Biochemist: This site on the anti-sigma factor antagonist from Fusobacteriia mixes hydrophobic helical surface with serines and positively charged side chains. How does a nanobody cover the greasy part while satisfying the polar groups around it?

The target is: MKVSYSEDKKKKVTIVKIDGEVDVYTSISLKKELNKLLEDNKNRLLINLEKVSYMDSSGLGVLVAMLKKSRKEKGNLKITNLTESIRKIFELTRLNKFFEIFNTEAEGLKSFD

The starting nanobody is: EVQLQASGGGLVQAGGSLRLSCAASGRTDDINYAAWFRQAPGKEREFVTAIDWVVDRTSYTDSVKGRFTISRDNAKNTVYLEMNSLKPEDTAVYYCATTDEWSSDRYGRAGFYSYWGQGTQVTVSS

Modelled complex:
Amino acid sequence: MKVSYSEDKKKKVTIVKIDGEVDVYTSISLKKELNKLLEDNKNRLLINLEKVSYMDSSGLGVLVAMLKKSRKEKGNLKITNLTESIRKIFELTRLNKFFEIFNTEAEGLKSFD
Amino acid sequence: EVQLQASGGGLVQAGGSLRLSCAASGRTDDINYAAWFRQAPGKEREFVTAIDWVVDRTSYTDSVKGRFTISRDNAKNTVYLEMNSLKPEDTAVYYCATTDEWSSDRYGRAGFYSYWGQGTQVTVSS
């Protein structure tokens, strides 16, 4: 699993692209990287899951924790580019009602004021 | 720290009903799951039911479906277990538990929960 970052300086949003599977092992690293962003006051996060075809309960738990933590710091965490398999997982767990989910990064960026 | 206080147990005849309460205090704003487990004498602690505070979903072990109902009162930070049509097999110490973790599939495992109440005895006589 690889994580890459870019920033939209106008919106003060950090775009996080995840490439690979998110499981019990890789979710540990993902949690550490996202926590570092929050510690650095990067609390407006857009998570692009375009290259994620597998995510288990550990990965979902990390995203839930990071959303709650972002909101406590007066930010937010939003999701873009779900593959069909990941979209089904969000629907089955009802997390599609907990997260704001967009088809593209551009749409997600527009949602930040 | 979260502190849990379970109450409402007692002696009841088969077919009867009881309502258990679990009051949470301390850092309650981070709770993602609350659950009831039970332990009969000489048996392992077993999962009974859980409520997911993130997506507002309830889950039950098969032996209690249709008879038991978990609910919560957010204003009181209290979780309830309504137990109906009680059977002698329901006799156990009932424990409430909470966690600030979220998982779609670990909520039935005792190790998933970080905070535990002291338990309340439920005895169902035949």

Structural biologist: Every structure and outcome here comes from computation, with no experimental measurement behind it. Numbering runs sequentially along each chain, rather than by an antibody scheme.

In the starting model, the binder's CDR1 uses D30 for a salt bridge to target K72 and N32 for a hydrogen bond to target K68. In CDR2, V54 rests on target V64 and F98, and V55 on target R94 and L95. In CDR3, W102 lies against target L60, V64, T93 and L95, while S103, S104 and D105 hydrogen-bond to target S57.

Biochemist: What does W53F/S104N do to the nanobody?

Structural biologist: It is predicted to improve binding and becomes the baseline. Binder residue 104 gives up its hydrogen bonds to target S57 and settles against target T93, and binder S103 loses its bond too. Neither aromatic at 53 touches the target consistently. The new packing may outweigh the lost bonds, but the substitutions cannot be credited separately.

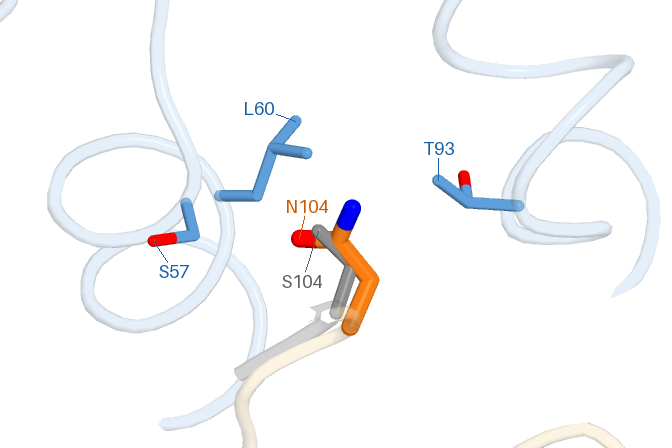
S104N beside target S57, L60 and T93, with the old side chain gray, the new one orange and target residues blue. Only one of the repeated predictions is pictured each time, with dashes for its possible hydrogen bonds; the text follows the consensus of the predictions, so the two can differ.

Biochemist: On that baseline, what about D30S/I31P/V54I/V55N?

Structural biologist: The predicted effect is strongly negative, and no reliable bound arrangement emerges. Binder I31 only grazes target K68, but D30S removes the charge that pairs with target K72, and V55N puts a polar amide beside target L95. Either could matter, as could the larger side chain at 54.

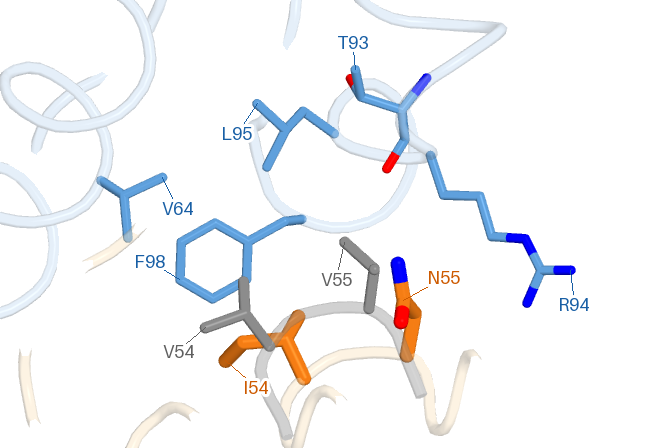
V55N and V54I overlaid on the earlier design's pose, near target V64, R94, L95 and F98.

Biochemist: And D30Q/W102L?

Structural biologist: That is computed to be highly unfavorable, again without a trustworthy pose. Glutamine cannot make the salt bridge to target K72, and leucine probably covers much less of target L60, V64, T93 and L95 than the broad indole does.

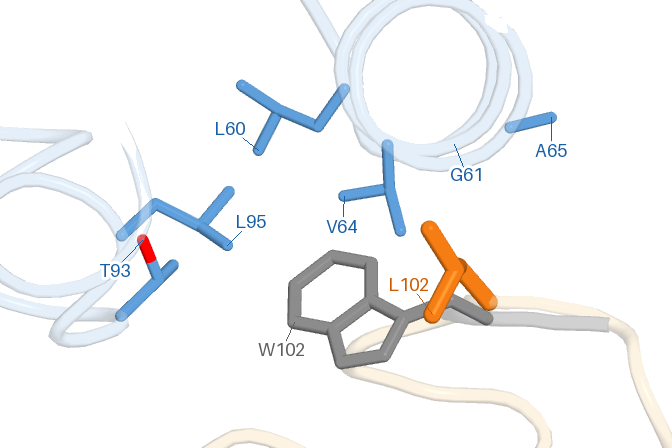
W102L placed on the earlier design's pose, among target L60, V64, T93 and L95.

Biochemist: How does N32S/N104Y fare?

Structural biologist: It is predicted to stabilize the complex, and both substitutions are carried forward. Binder S32 keeps the hydrogen bond to target K68. Where N104 meets only target T93, Y104 spreads over target S57, L60 and T93 and adds a backbone hydrogen bond with S57. Binder S103 regains its bond to that serine, and binder D30 gains a backbone bond with target K68, so either loop could supply the benefit.

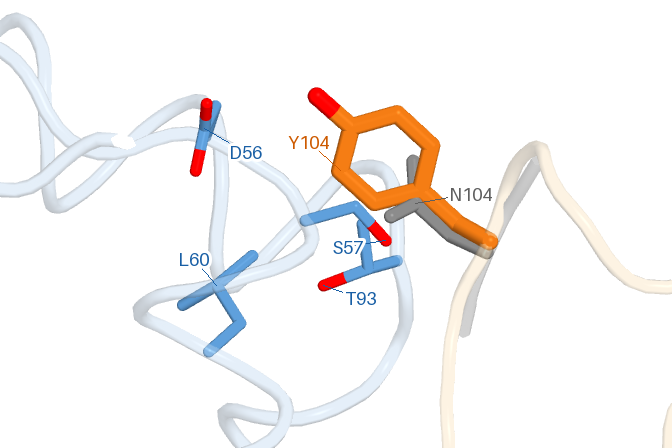
N104Y with target D56, S57, L60 and T93.

Biochemist: What happens with S103G/D105E?

Structural biologist: This variant is predicted to impair binding. Both positions go from hydrogen-bonding target S57 to merely brushing it, and binder Y104 loses its backbone bond there. Glycine has no hydroxyl, and glutamate carries its carboxylate farther out, which plausibly disrupts the polar cluster.

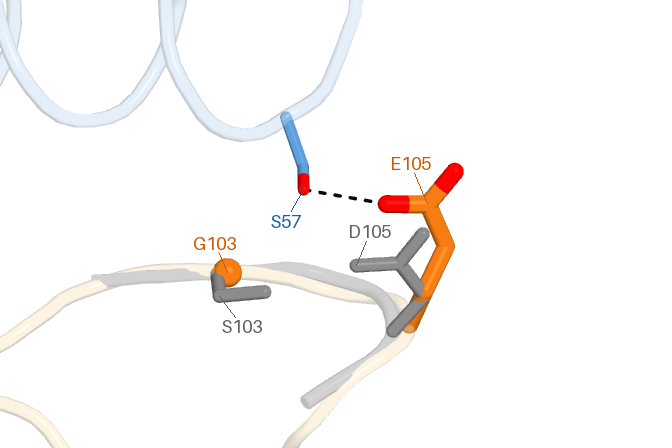
S103G and D105E around target S57.

Biochemist: Suppose the pair is V55A/S103I.

Structural biologist: Then the predicted effect is large and negative. Alanine at 55 still meets target R94 but no longer reaches L95. Isoleucine at 103 replaces a hydrogen bond to target S57 with simple packing, and binder Y104 loses its backbone bond. Both the hydrophobic and the polar contacts appear to suffer.

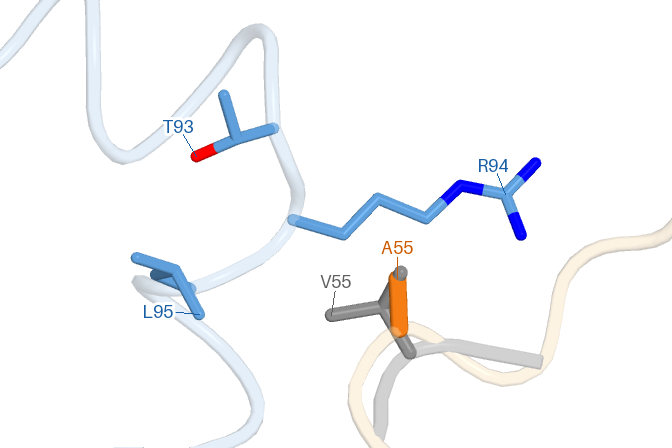
V55A next to target T93, R94 and L95.

Biochemist: What about R57G/Y104S?

Structural biologist: It is predicted to destabilize the complex greatly. Binder R57 hydrogen-bonds to the backbone of target L92 and lies along target T93 and R94, despite the nearby like charge. Glycine retains just a glancing contact with R94. Serine at 104 hardly reaches target S57 and T93, so two loops give up contact at once.

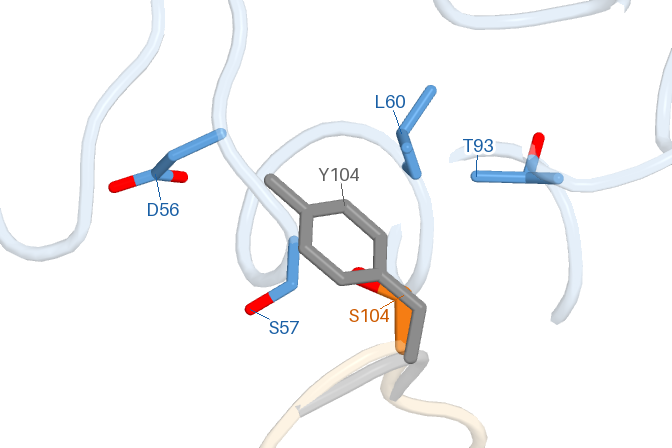
Y104S facing target S57, L60 and T93.

Biochemist: And S103P/Y104W?

Structural biologist: That pair is computed to be very unfavorable. Proline at 103 loses steady contact with the target. Tryptophan still touches target S57 and T93, but lacks the tyrosine's backbone bond and its contact with target L60. In CDR2, V55 leaves target L95 and R57 loses its bond to target L92, suggesting that the binder sits differently.

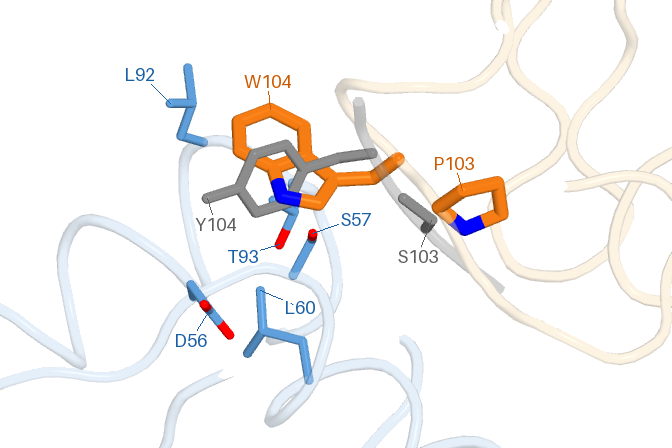
Y104W and S103P near target S57, L60, L92 and T93.

Biochemist: How does D29W/V55I/D56E/Y104W compare with the baseline?

Structural biologist: It is predicted to impair binding severely. Binder residue 29 trades a salt bridge with target K72 for packing, and binder D30 loses its bridge as well. I55 keeps target R94 but misses L95, E56 drops the backbone bond with target R94, and binder R57 lets go of target L92. W104 retains a backbone bond with target S57 but packs only against T93. With such widespread losses, no single substitution can be blamed.

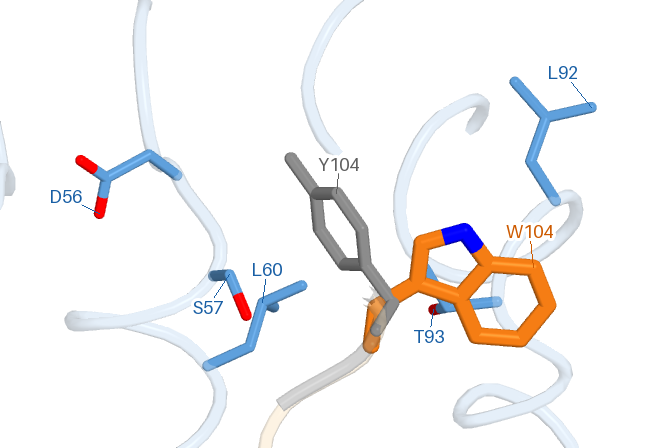
Y104W alongside target S57, L60, L92 and T93.

Biochemist: What is the result for R27F/V54S/V55W/S103P?

Structural biologist: The predicted effect is strongly negative, and the binder cannot be placed with confidence. R27F removes a positive charge near target K72, which might ease repulsion. However, one valine facing the hydrophobic surface becomes polar, the other becomes much bulkier, and position 103 loses the hydroxyl available to target S57.

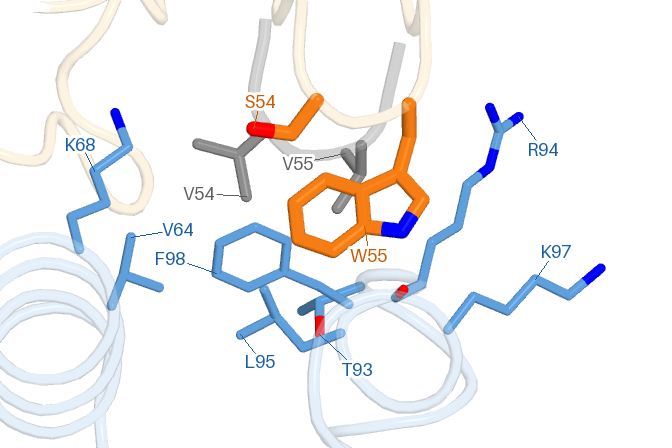
V55W and V54S superimposed on the earlier design's pose, by target V64, R94, L95 and F98.

Biochemist: And for Y33L/V54I/D56N/Y104P?

Structural biologist: This variant is computed to be favorable and becomes the baseline. Binder I54 keeps the packing against target V64 and F98 with a larger side chain, N56 preserves the backbone bond with target R94, and position 33 has no consistent contact before or after. Binder D100 gains a backbone bond with target K68.

There are losses too. P104 rests on target S57 and T93 without the tyrosine's backbone bond or L60 contact, binder S103 loses its hydrogen bond, and binder W102 leaves target T93. Fuller packing at 54 or a loop stiffened by proline might compensate, but the contacts alone do not explain the gain.

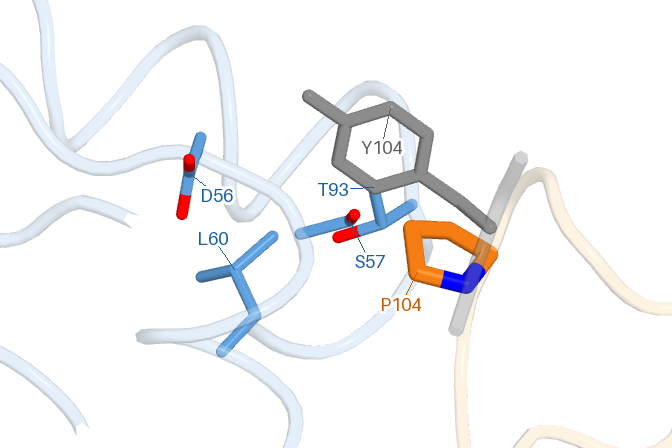
Y104P beside target D56, S57, L60 and T93.

Biochemist: From there, what does S32E/R57T do?

Structural biologist: It is predicted to destabilize the complex substantially. E32 exchanges a hydrogen bond with target K68 for packing and a salt bridge, but binder D30 and D100 lose their backbone bonds with that lysine. T57 still touches target R94 but makes no bond to L92, and binder N56 loses its bond with R94. A new ion pair and less repulsion apparently cannot repay those hydrogen bonds.

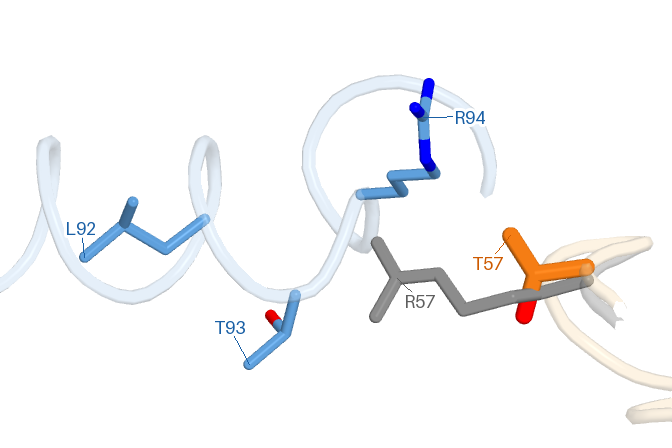
R57T with target L92, T93 and R94.

Biochemist: What about R57S/D100L/R106G/A110E?

Structural biologist: The predicted effect is negative. Serine at 57 loses the bond to target L92 and scarcely meets R94, while binder N56 and D105 lose their hydrogen bonds. L100 keeps the backbone bond with target K68. Position 106 gives up only faint contact with target S57 and S58, and 110 has no steady contact either way. The shortened side chain at 57 is a plausible contributor.

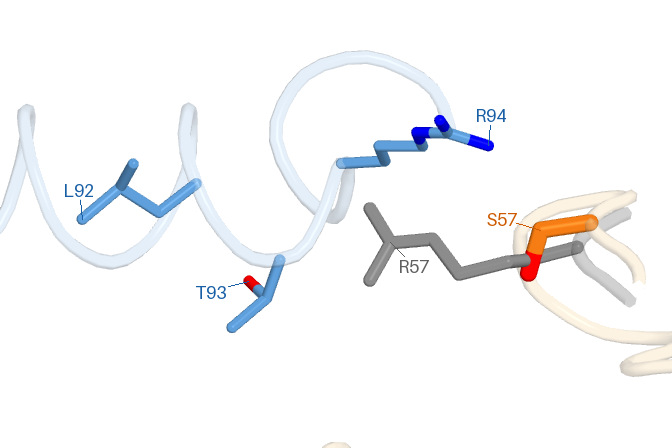
R57S opposite target L92, T93 and R94.

Biochemist: How does V55F/R106H come out?

Structural biologist: It is computed to be highly unfavorable, with no dependable pose. Binder R106 only skims the target, whereas V55 sits against target R94 and L95. I suspect that a phenyl ring is too large for that spot, though the pair does not isolate it.

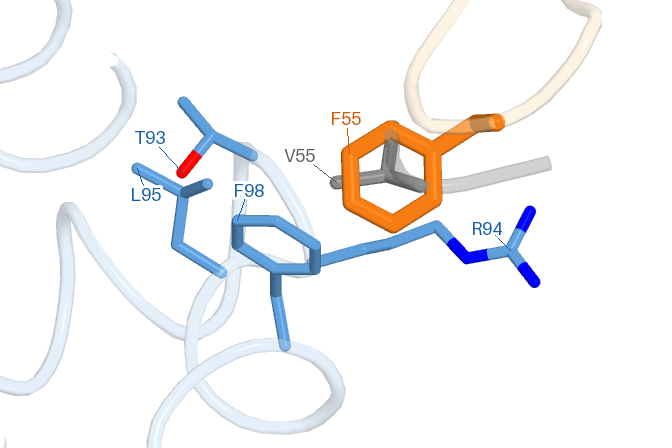
V55F near target T93, R94, L95 and F98.

Biochemist: And N56A/W102M?

Structural biologist: That is predicted to impair binding sharply, leaving the binder's placement uncertain. Alanine could in principle keep the backbone bond with target R94. A flexible methionine seems less able to replace the flat indole over target L60, V64 and L95, which would fit the earlier variant with leucine there.

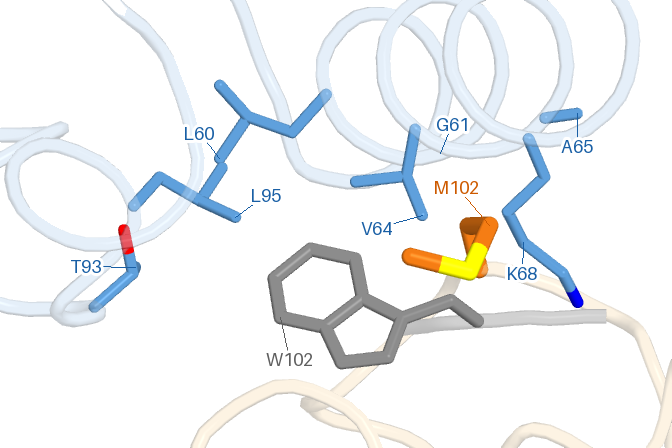
W102M mapped onto the earlier design's pose, among target L60, V64, T93 and L95.

Biochemist: What does D100S/D105S give?

Structural biologist: It is computed to be unfavorable. Binder S100 keeps the backbone bond with target K68, as leucine does, so that bond seems indifferent to the side chain. S105 loses the hydrogen bond to target S57. That loss, or removing two negative charges near a basic site, could account for the result.

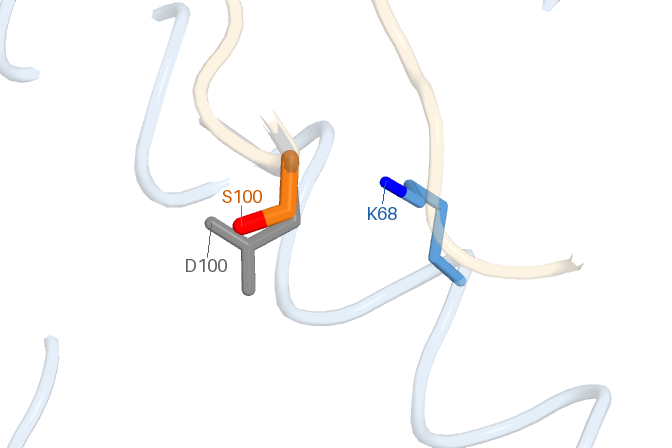
D100S next to target K68.

Biochemist: And V55Q/R57W/D100Y/P104N?

Structural biologist: The combination is predicted to destabilize the complex greatly, and it yields no credible pose. It puts a polar group beside target L95, removes the arginine that bonds to target L92, replaces an acid near target K68 and releases the proline's constraint on CDR3. Their shares cannot be separated.

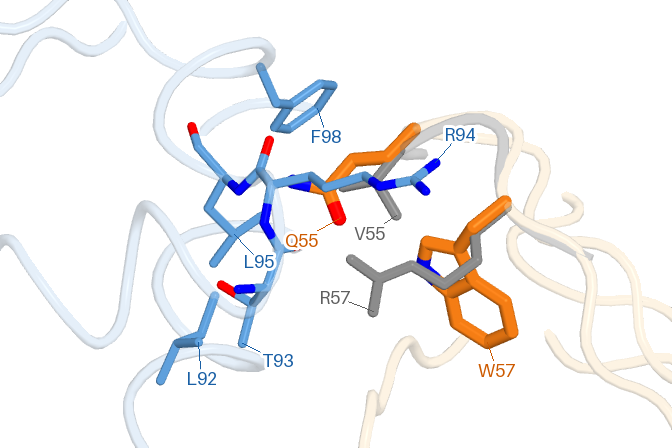
V55Q and R57W overlaid on the earlier design's pose, near target L92, R94, L95 and F98.

Biochemist: Which design is best overall?

Structural biologist: The one carrying N32S/Y33L/W53F/V54I/D56N/S104P, which is predicted to improve binding greatly over the start and has a confidently modelled interface.

Its sequence is: EVQLQASGGGLVQAGGSLRLSCAASGRTDDISLAAWFRQAPGKEREFVTAIDFIVNRTSYTDSVKGRFTISRDNAKNTVYLEMNSLKPEDTAVYYCATTDEWSPDRYGRAGFYSYWGQGTQVTVSS

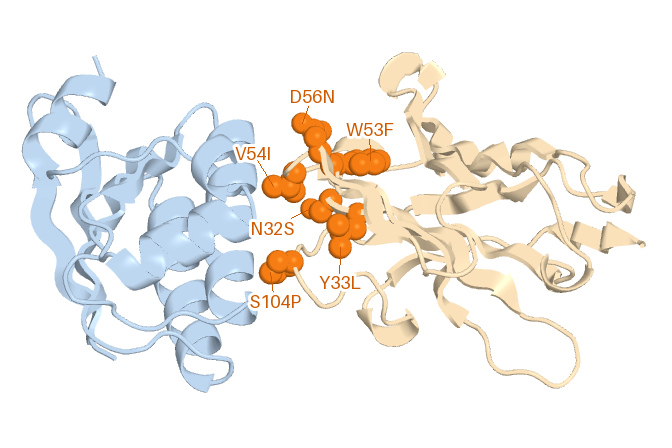
The whole final complex, with the target pale blue, the binder pale orange and side chains that differ from the start as orange spheres.

Biochemist: So what does this target want from a binder?

Structural biologist: Since substitutions always come in groups here, these preferences are inferences. The predictions favor a hydrophobic center, with binder W102 over target L60, V64 and L95, isoleucine or valine at 54 against target V64 and F98, and valine at 55 against target R94 and L95. Position 104 accommodates proline or tyrosine against target S57 and T93.

Around that center, they favor polar partners. Binder D30 pairs with target K72, and S32 and backbone bonds at 30 and 100 engage target K68. Binder N56 and R57 hold target R94 and L92, while binder D105 bonds to target S57.

They disfavor variants that shrink W102, replace V55 with something smaller, larger or polar, put tryptophan at 104, or give up D30, R57, S103 or D105. They also argue against improving charge pairing at the expense of the surrounding hydrogen bonds.